Side-chain preferences of an antibody Fv modelled against ImmR

An aspartate in a loop between helices marks this site on ImmR, an HTH-type transcriptional regulator from Bacillota. Around it lie more acidic residues, several lysines and some hydrophobic side chains.

Target sequence: MYRRIRDLREDKDLTQREMGKILNCSQRVYSNYERGDLDIPTDILIKLARFYNTTTDYILGLTDKKERQ

Starting Fv: VH: EVQLVQSGAEVKKPGASVKVSCKASGYTFTKFDIHWVRQAPGQGLEWIGGIIILPDTPYYRRKFQGRVTMTADTSTSTVYMELSSLRSEDTAVYYCARTGEYGGGSAMVGAYWGQGTLVTVSS VL: DVQVTQSPSSLSASVGDRVTITCRSSQSLLRPSGRQRLSWYLHKPGKAPQLLIYDASNRASGVPDRFSGSGSGTDFTLTISSLQPEDFATYYCLQYYRRPYTFGQGTKVEIK

Predicted complex (target, then binder):
């Protein structure tokens, strides 16, 4: 479960369909990434970190620091 | 320095369309949404909609759906808002505004603003 | 749609006064992340709006310490601790919790 991905999306008031568009995947595939029902490919994880201007470690819960260092 | 520079004032007749430009500089254009806000005479501020620049993904307040089109040109770092089927109540100052930083929850609406564009709709 | 209502609609004050403006939302603006999706703006005729406070309590860059925001959930307050001549303006709250984003009706702060 990647709770921070949902939090980041909701903080920006984005729909899962809009995220699918941003990541070039279907809404259903994106929903599965967010729920943890499908493993997130590394390239998608990097795209998410860049889009939200944060780190992969923050997204994965390995740090509480959102800002890039 | 972040700057948003809008096109000049417009005078239009009812039923016409207007296209207002908003040229951005001083930041990476594709990383931030642009929102449009207007203020009619004697009224408060009203949010019209916004656009995710890349991929080009506009979203509109329902009352403007079907009459408003927002587009972005990444080659010129410019956002456009076109409002069609103009009515006298569309007379307002129209502002473009950039969101705050992404990540860390800094996505407040309207961190930086254009100077405003007066659109007057009169017969 | 989420509605926000400001109080008062207008007030008269003198330089040096403490001013308090409230904004009430029709539903909670609190995200699970703990963020409160409400901002405050200052607006003068002929000028663009200026962001004062974001996420309920964070001062925007360059905003003087006399401006502070507080509140949570549905009830929010902007406080100006000692009103200055440049602070006579109309103030708006904005919810950006959920589209469509909505401004309060405004609070005009006038010189007494």

Residues are numbered sequentially along each chain, not by an antibody convention. All structures are generated by a model, and the effects on binding are computed from them rather than measured. Each variant is made from, and compared with, the best design so far, called the incumbent.

Heavy-chain G103M, in CDR-H3, leaves the modelled interaction about as strong as before. Glycine only grazes target E67, whereas methionine packs against it. A nonpolar side chain probably gains little from lying against a charged one, and the substitution is not kept.

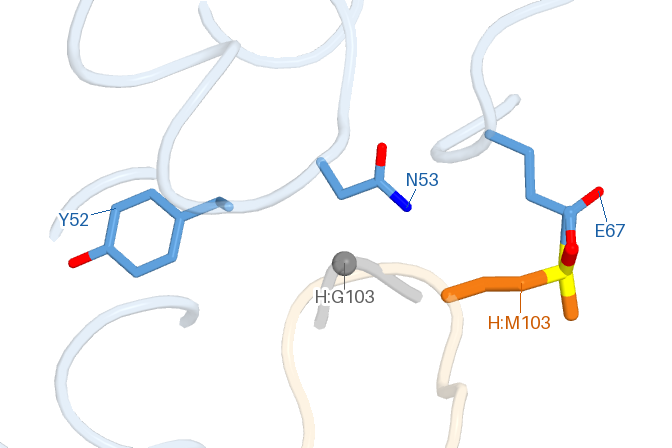
Heavy-chain G103M is shown with the old side chain in gray, the new one in orange and target Y52, N53 and E67 in blue. The close-ups each come from a single predicted structure, whose polar contacts are dashed; a bond that most other predictions lack is treated as absent in the text.

With heavy-chain T57E, in CDR-H2, predicted binding is essentially unchanged. Threonine sits at the edge of contact with target E18 and K21, while glutamate forms salt bridges with R17 and K21 and packs against the latter. The cost of removing water from these charges may cancel the benefit of pairing them. Threonine stays.

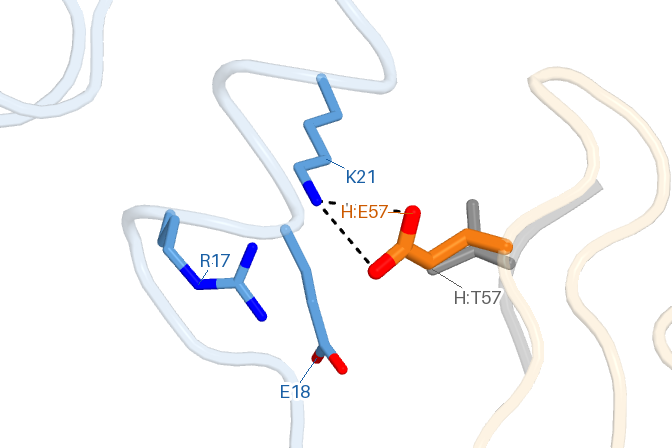
Heavy-chain T57E is shown with target R17, E18 and K21.

Light-chain R99P, in CDR-L3, makes the modelled interaction far weaker. Arginine forms salt bridges with target D13 and E18, and its hydrogen bonds with D13 involve the backbones of both residues. The proline variant cannot be placed with confidence. Proline lacks both the charge and a backbone NH, and either loss could matter.

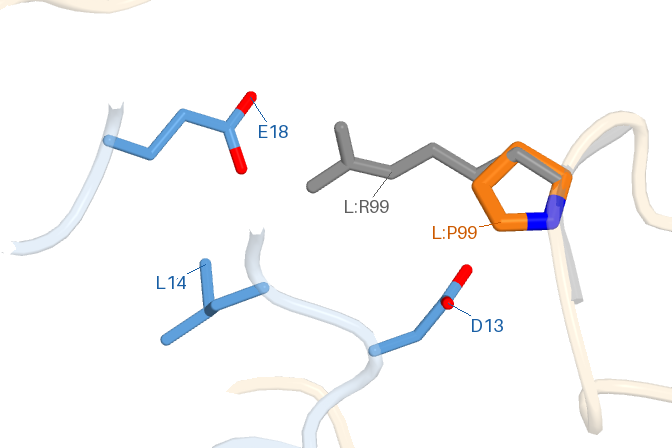
Light-chain R99P is laid onto the incumbent's pose beside target D13, L14 and E18.

Light-chain R99H also weakens predicted binding greatly, and no reliable pose emerges. Histidine retains the backbone NH but is shorter than arginine and mostly neutral. An ordinary backbone therefore seems insufficient without a positive side chain that reaches target D13 and E18.

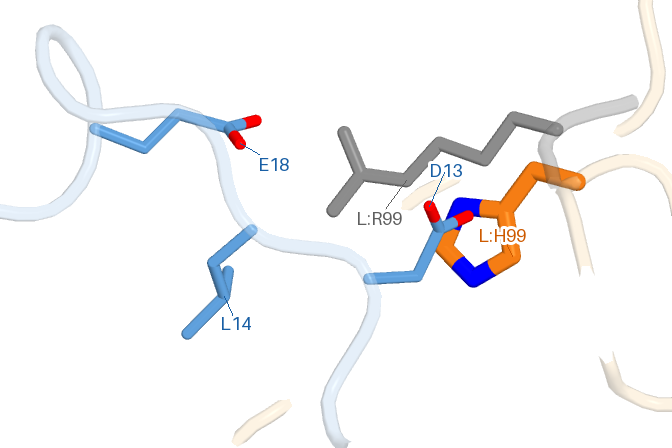
Light-chain R99H is shown with target D13, L14 and E18.

The modelled interaction gets weaker with light-chain Y97L, in CDR-L3. Tyrosine makes only marginal contact with target D13, and the leucine variant's placement is uncertain, so the contacts do not explain the loss. The starting design remains the incumbent.

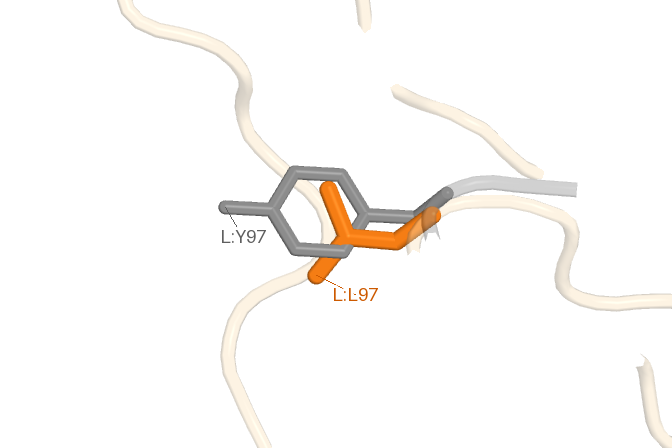
Light-chain Y97L is shown with no target residue near enough to be drawn.

Light-chain R35Y, in CDR-L1, strengthens the modelled interaction. Arginine forms a salt bridge with target D11 but also sits near the like charge of K66. Tyrosine packs against D11 and hydrogen-bonds to K66, which suggests that a neutral, polar ring suits a position between opposite charges. Nearby, light-chain R31 gains packing with target D11 and D13, and light-chain P32 with target D7. This variant becomes the incumbent.

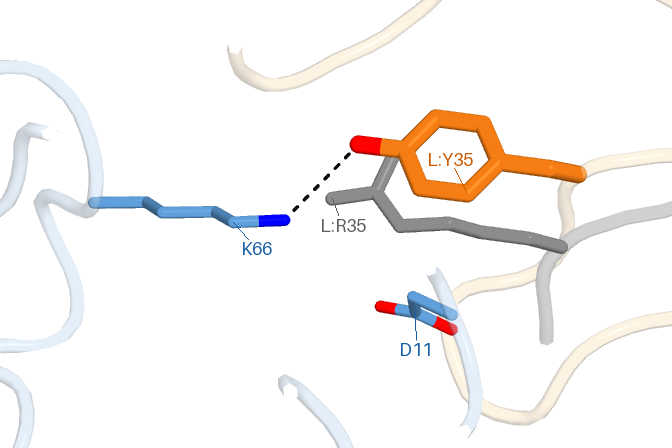
Light-chain R35Y is shown with target D11 and K66.

After heavy-chain I52Y, in CDR-H2, the modelled interaction is much weaker. Isoleucine only brushes target L14, and the tyrosine variant has no dependable pose. The larger ring may not fit, although that faint original contact cannot establish the cause. Isoleucine is retained.

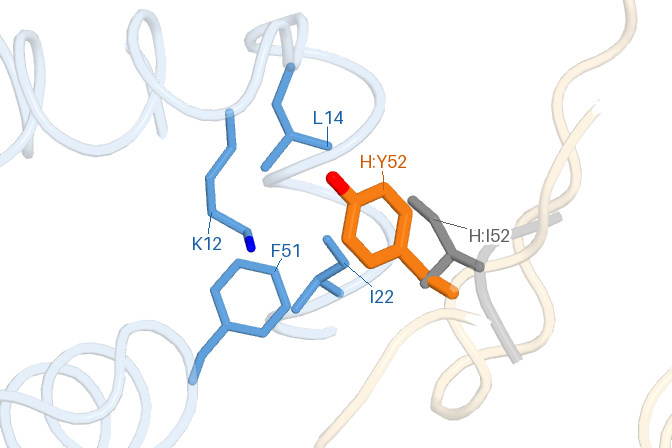
Heavy-chain I52Y is shown with target K12, L14, I22 and F51.

Light-chain Y101R, in CDR-L3, lowers the predicted binding strength. Tyrosine hydrogen-bonds to target D13, whereas arginine packs against it and forms a salt bridge. CDR-L1 loosens, however: light-chain R31 and P32 lose packing with target D13 and D7, respectively, and light-chain S33 loses its backbone hydrogen bond to target D11. These losses appear to outweigh the new charge pair, and tyrosine stays.

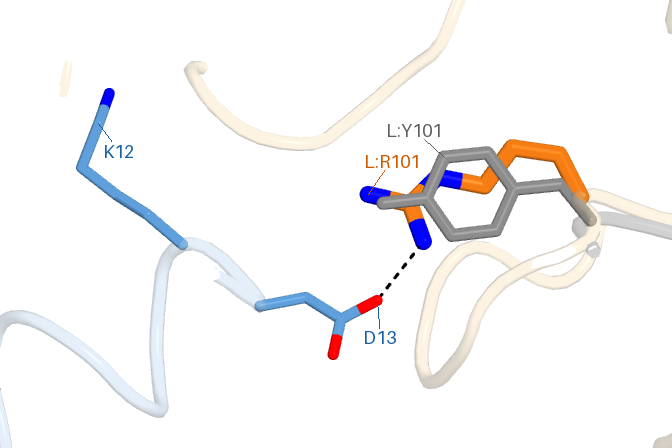
Light-chain Y101R is shown with target K12 and D13.

With light-chain R31K, in CDR-L1, the modelled interaction gets stronger. Lysine preserves the hydrogen bond to the backbone of target E10 and the packing with E10 and D11, but gives up the salt bridge and packing with D13. The contacts alone do not explain the gain, though D13 may already be well served by CDR-L3. The substitution is carried forward alongside light-chain R35Y.

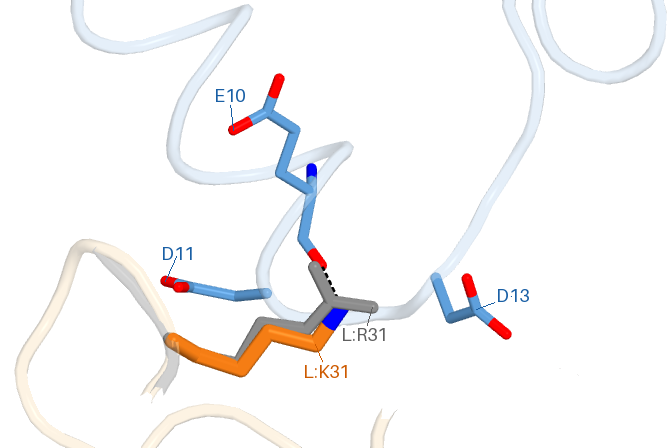
Light-chain R31K is shown with target E10, D11 and D13.

Light-chain Y101F weakens the modelled interaction. In the incumbent, tyrosine both hydrogen-bonds to target D13 and packs against it, while phenylalanine scarcely reaches it. Light-chain R99 also loses its salt bridge with target D13, and light-chain S33 its backbone hydrogen bond to target D11. A new backbone hydrogen bond from heavy-chain D56 to target K21 does not compensate. Since only the hydroxyl is removed, that group probably helps hold the surrounding contacts in register.

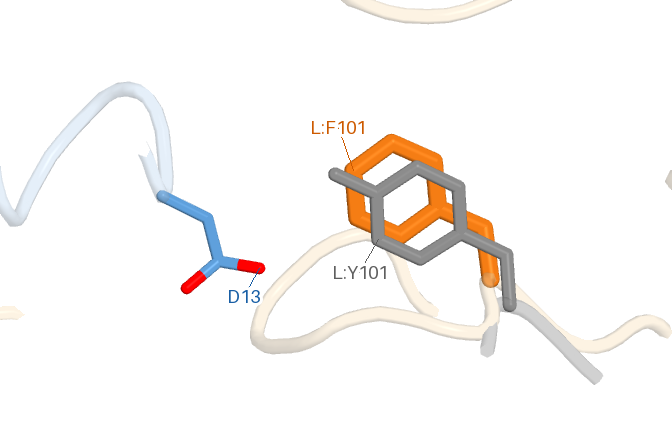
Light-chain Y101F is shown with target D13.

Predicted binding declines with light-chain Y35N. Asparagine loses the hydrogen bond to target K66 and hardly meets D11. Light-chain R37 gains a salt bridge with target D11, but light-chain S33 loses its backbone hydrogen bond to that residue, and light-chain P32 no longer packs against target E10. Being neutral and polar is apparently not enough without tyrosine's reach and packing surface. The incumbent stands.

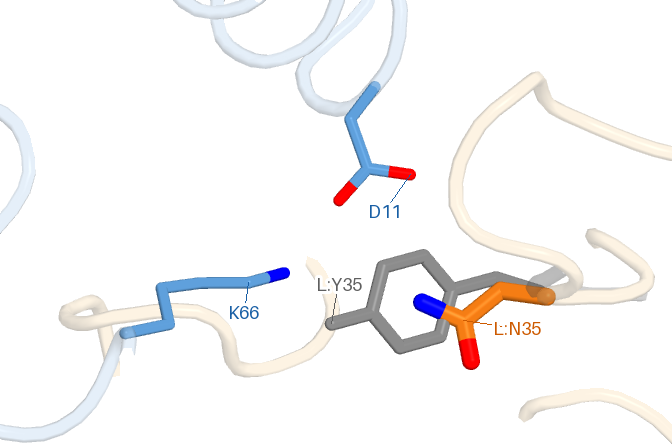
Light-chain Y35N is shown with target D11 and K66.

Light-chain R99G leaves the modelled interaction far weaker. Glycine has no side chain to pair with target D13 and E18, and the model finds no convincing arrangement for the complex. Rigid proline, aromatic histidine and flexible glycine all fare badly, which points to the loss of arginine as the shared cause.

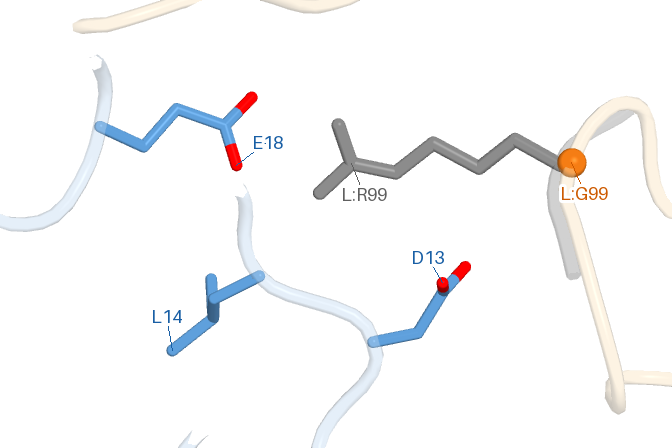
Light-chain R99G is laid onto the incumbent's pose beside target D13, L14 and E18.

A large drop in predicted binding follows light-chain K31Y. Lysine lies against target E10 and D11 and hydrogen-bonds to the E10 backbone, whereas the tyrosine variant cannot be positioned reliably. Both lysine and arginine are accommodated here, so this acidic patch seems to prefer a flexible, positive side chain to a bulky, neutral ring. Lysine is kept.

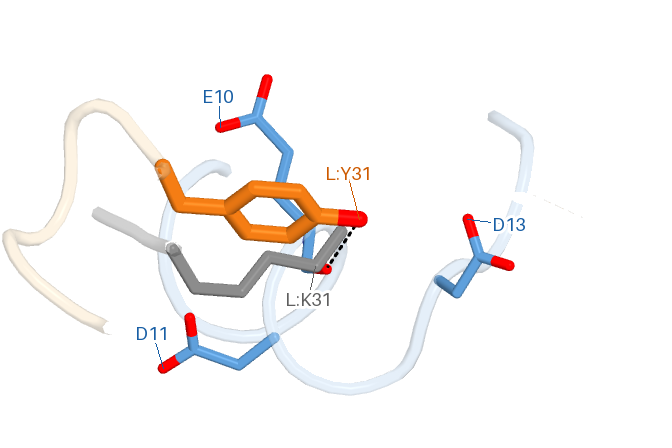
Light-chain K31Y is shown with target E10, D11 and D13.

Heavy-chain P55I, in CDR-H2, makes the modelled interaction stronger. Isoleucine keeps proline's packing with target K21 and I22 and extends it to E18. In addition, heavy-chain L54 now packs against target F51, and heavy-chain T57 hydrogen-bonds to target K21. The branched side chain, perhaps helped by a freer backbone, appears to seat the loop better against this helix. This variant becomes the incumbent.

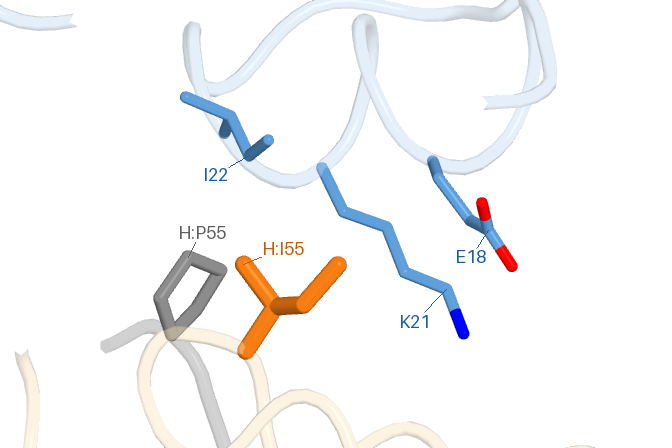
Heavy-chain P55I is shown with target E18, K21 and I22.

With heavy-chain I55W, the modelled interaction becomes much weaker. Tryptophan retains packing only with target I22. Heavy-chain I52, L54 and T57 also lose their respective contacts with target E18, F51 and K21. The indole is probably too large for a space that accepts proline or isoleucine, and the substitution is not kept.

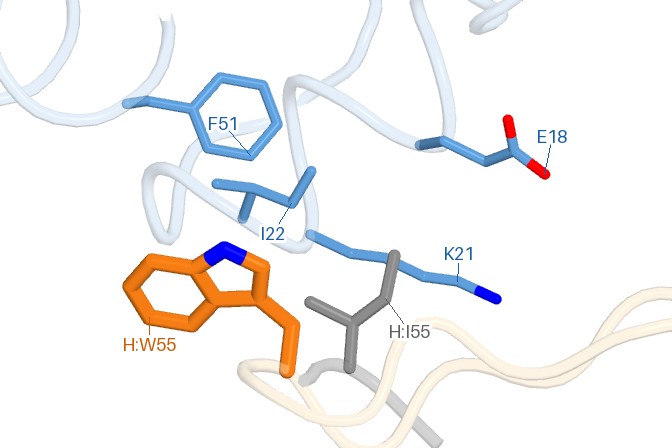
Heavy-chain I55W is shown with target E18, K21, I22 and F51.

The best design overall combines light-chain R31K and R35Y with heavy-chain P55I. Its modelled interaction is far stronger than that of the starting design, and its interface is predicted with confidence.

Final Fv: VH: EVQLVQSGAEVKKPGASVKVSCKASGYTFTKFDIHWVRQAPGQGLEWIGGIIILIDTPYYRRKFQGRVTMTADTSTSTVYMELSSLRSEDTAVYYCARTGEYGGGSAMVGAYWGQGTLVTVSS VL: DVQVTQSPSSLSASVGDRVTITCRSSQSLLKPSGYQRLSWYLHKPGKAPQLLIYDASNRASGVPDRFSGSGSGTDFTLTISSLQPEDFATYYCLQYYRRPYTFGQGTKVEIK

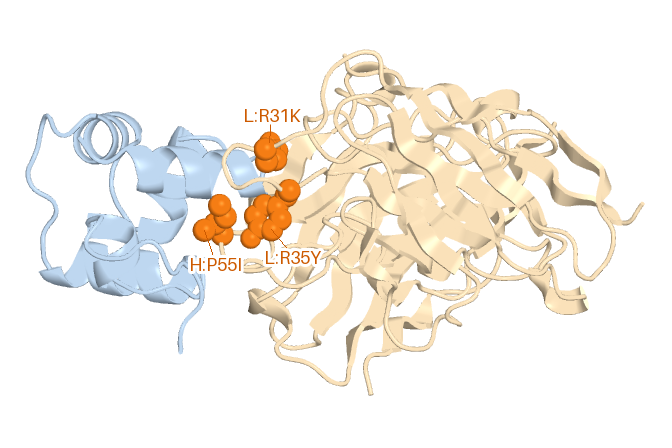
The whole final complex is shown with the target in pale blue, the binder in pale orange and the side chains that differ from the start as orange spheres.

The predictions favor a light chain that engages the target's acidic stretch from E10 to D13 through both side-chain and backbone contacts. In CDR-L3, they call for arginine at position 99 to bridge target D13 and E18, and tyrosine at 101 to offer its hydroxyl to D13. In CDR-L1, they prefer lysine at 31 against target E10 and D11, and tyrosine at 35 between target D11 and K66. On the heavy chain, they favor a medium-sized hydrophobic residue, here isoleucine, at 55 against target E18, K21 and I22.

They argue against large rings at heavy-chain 52 and 55 or light-chain 31, and against trading the tyrosines at light-chain 35, 97 and 101 for smaller residues. Added salt bridges bring no predicted gain at heavy-chain 57 and accompany a loss at light-chain 101, so charge complementarity alone is a poor guide. The favored side chains fit their own positions while leaving their neighbours' packing and hydrogen bonds intact.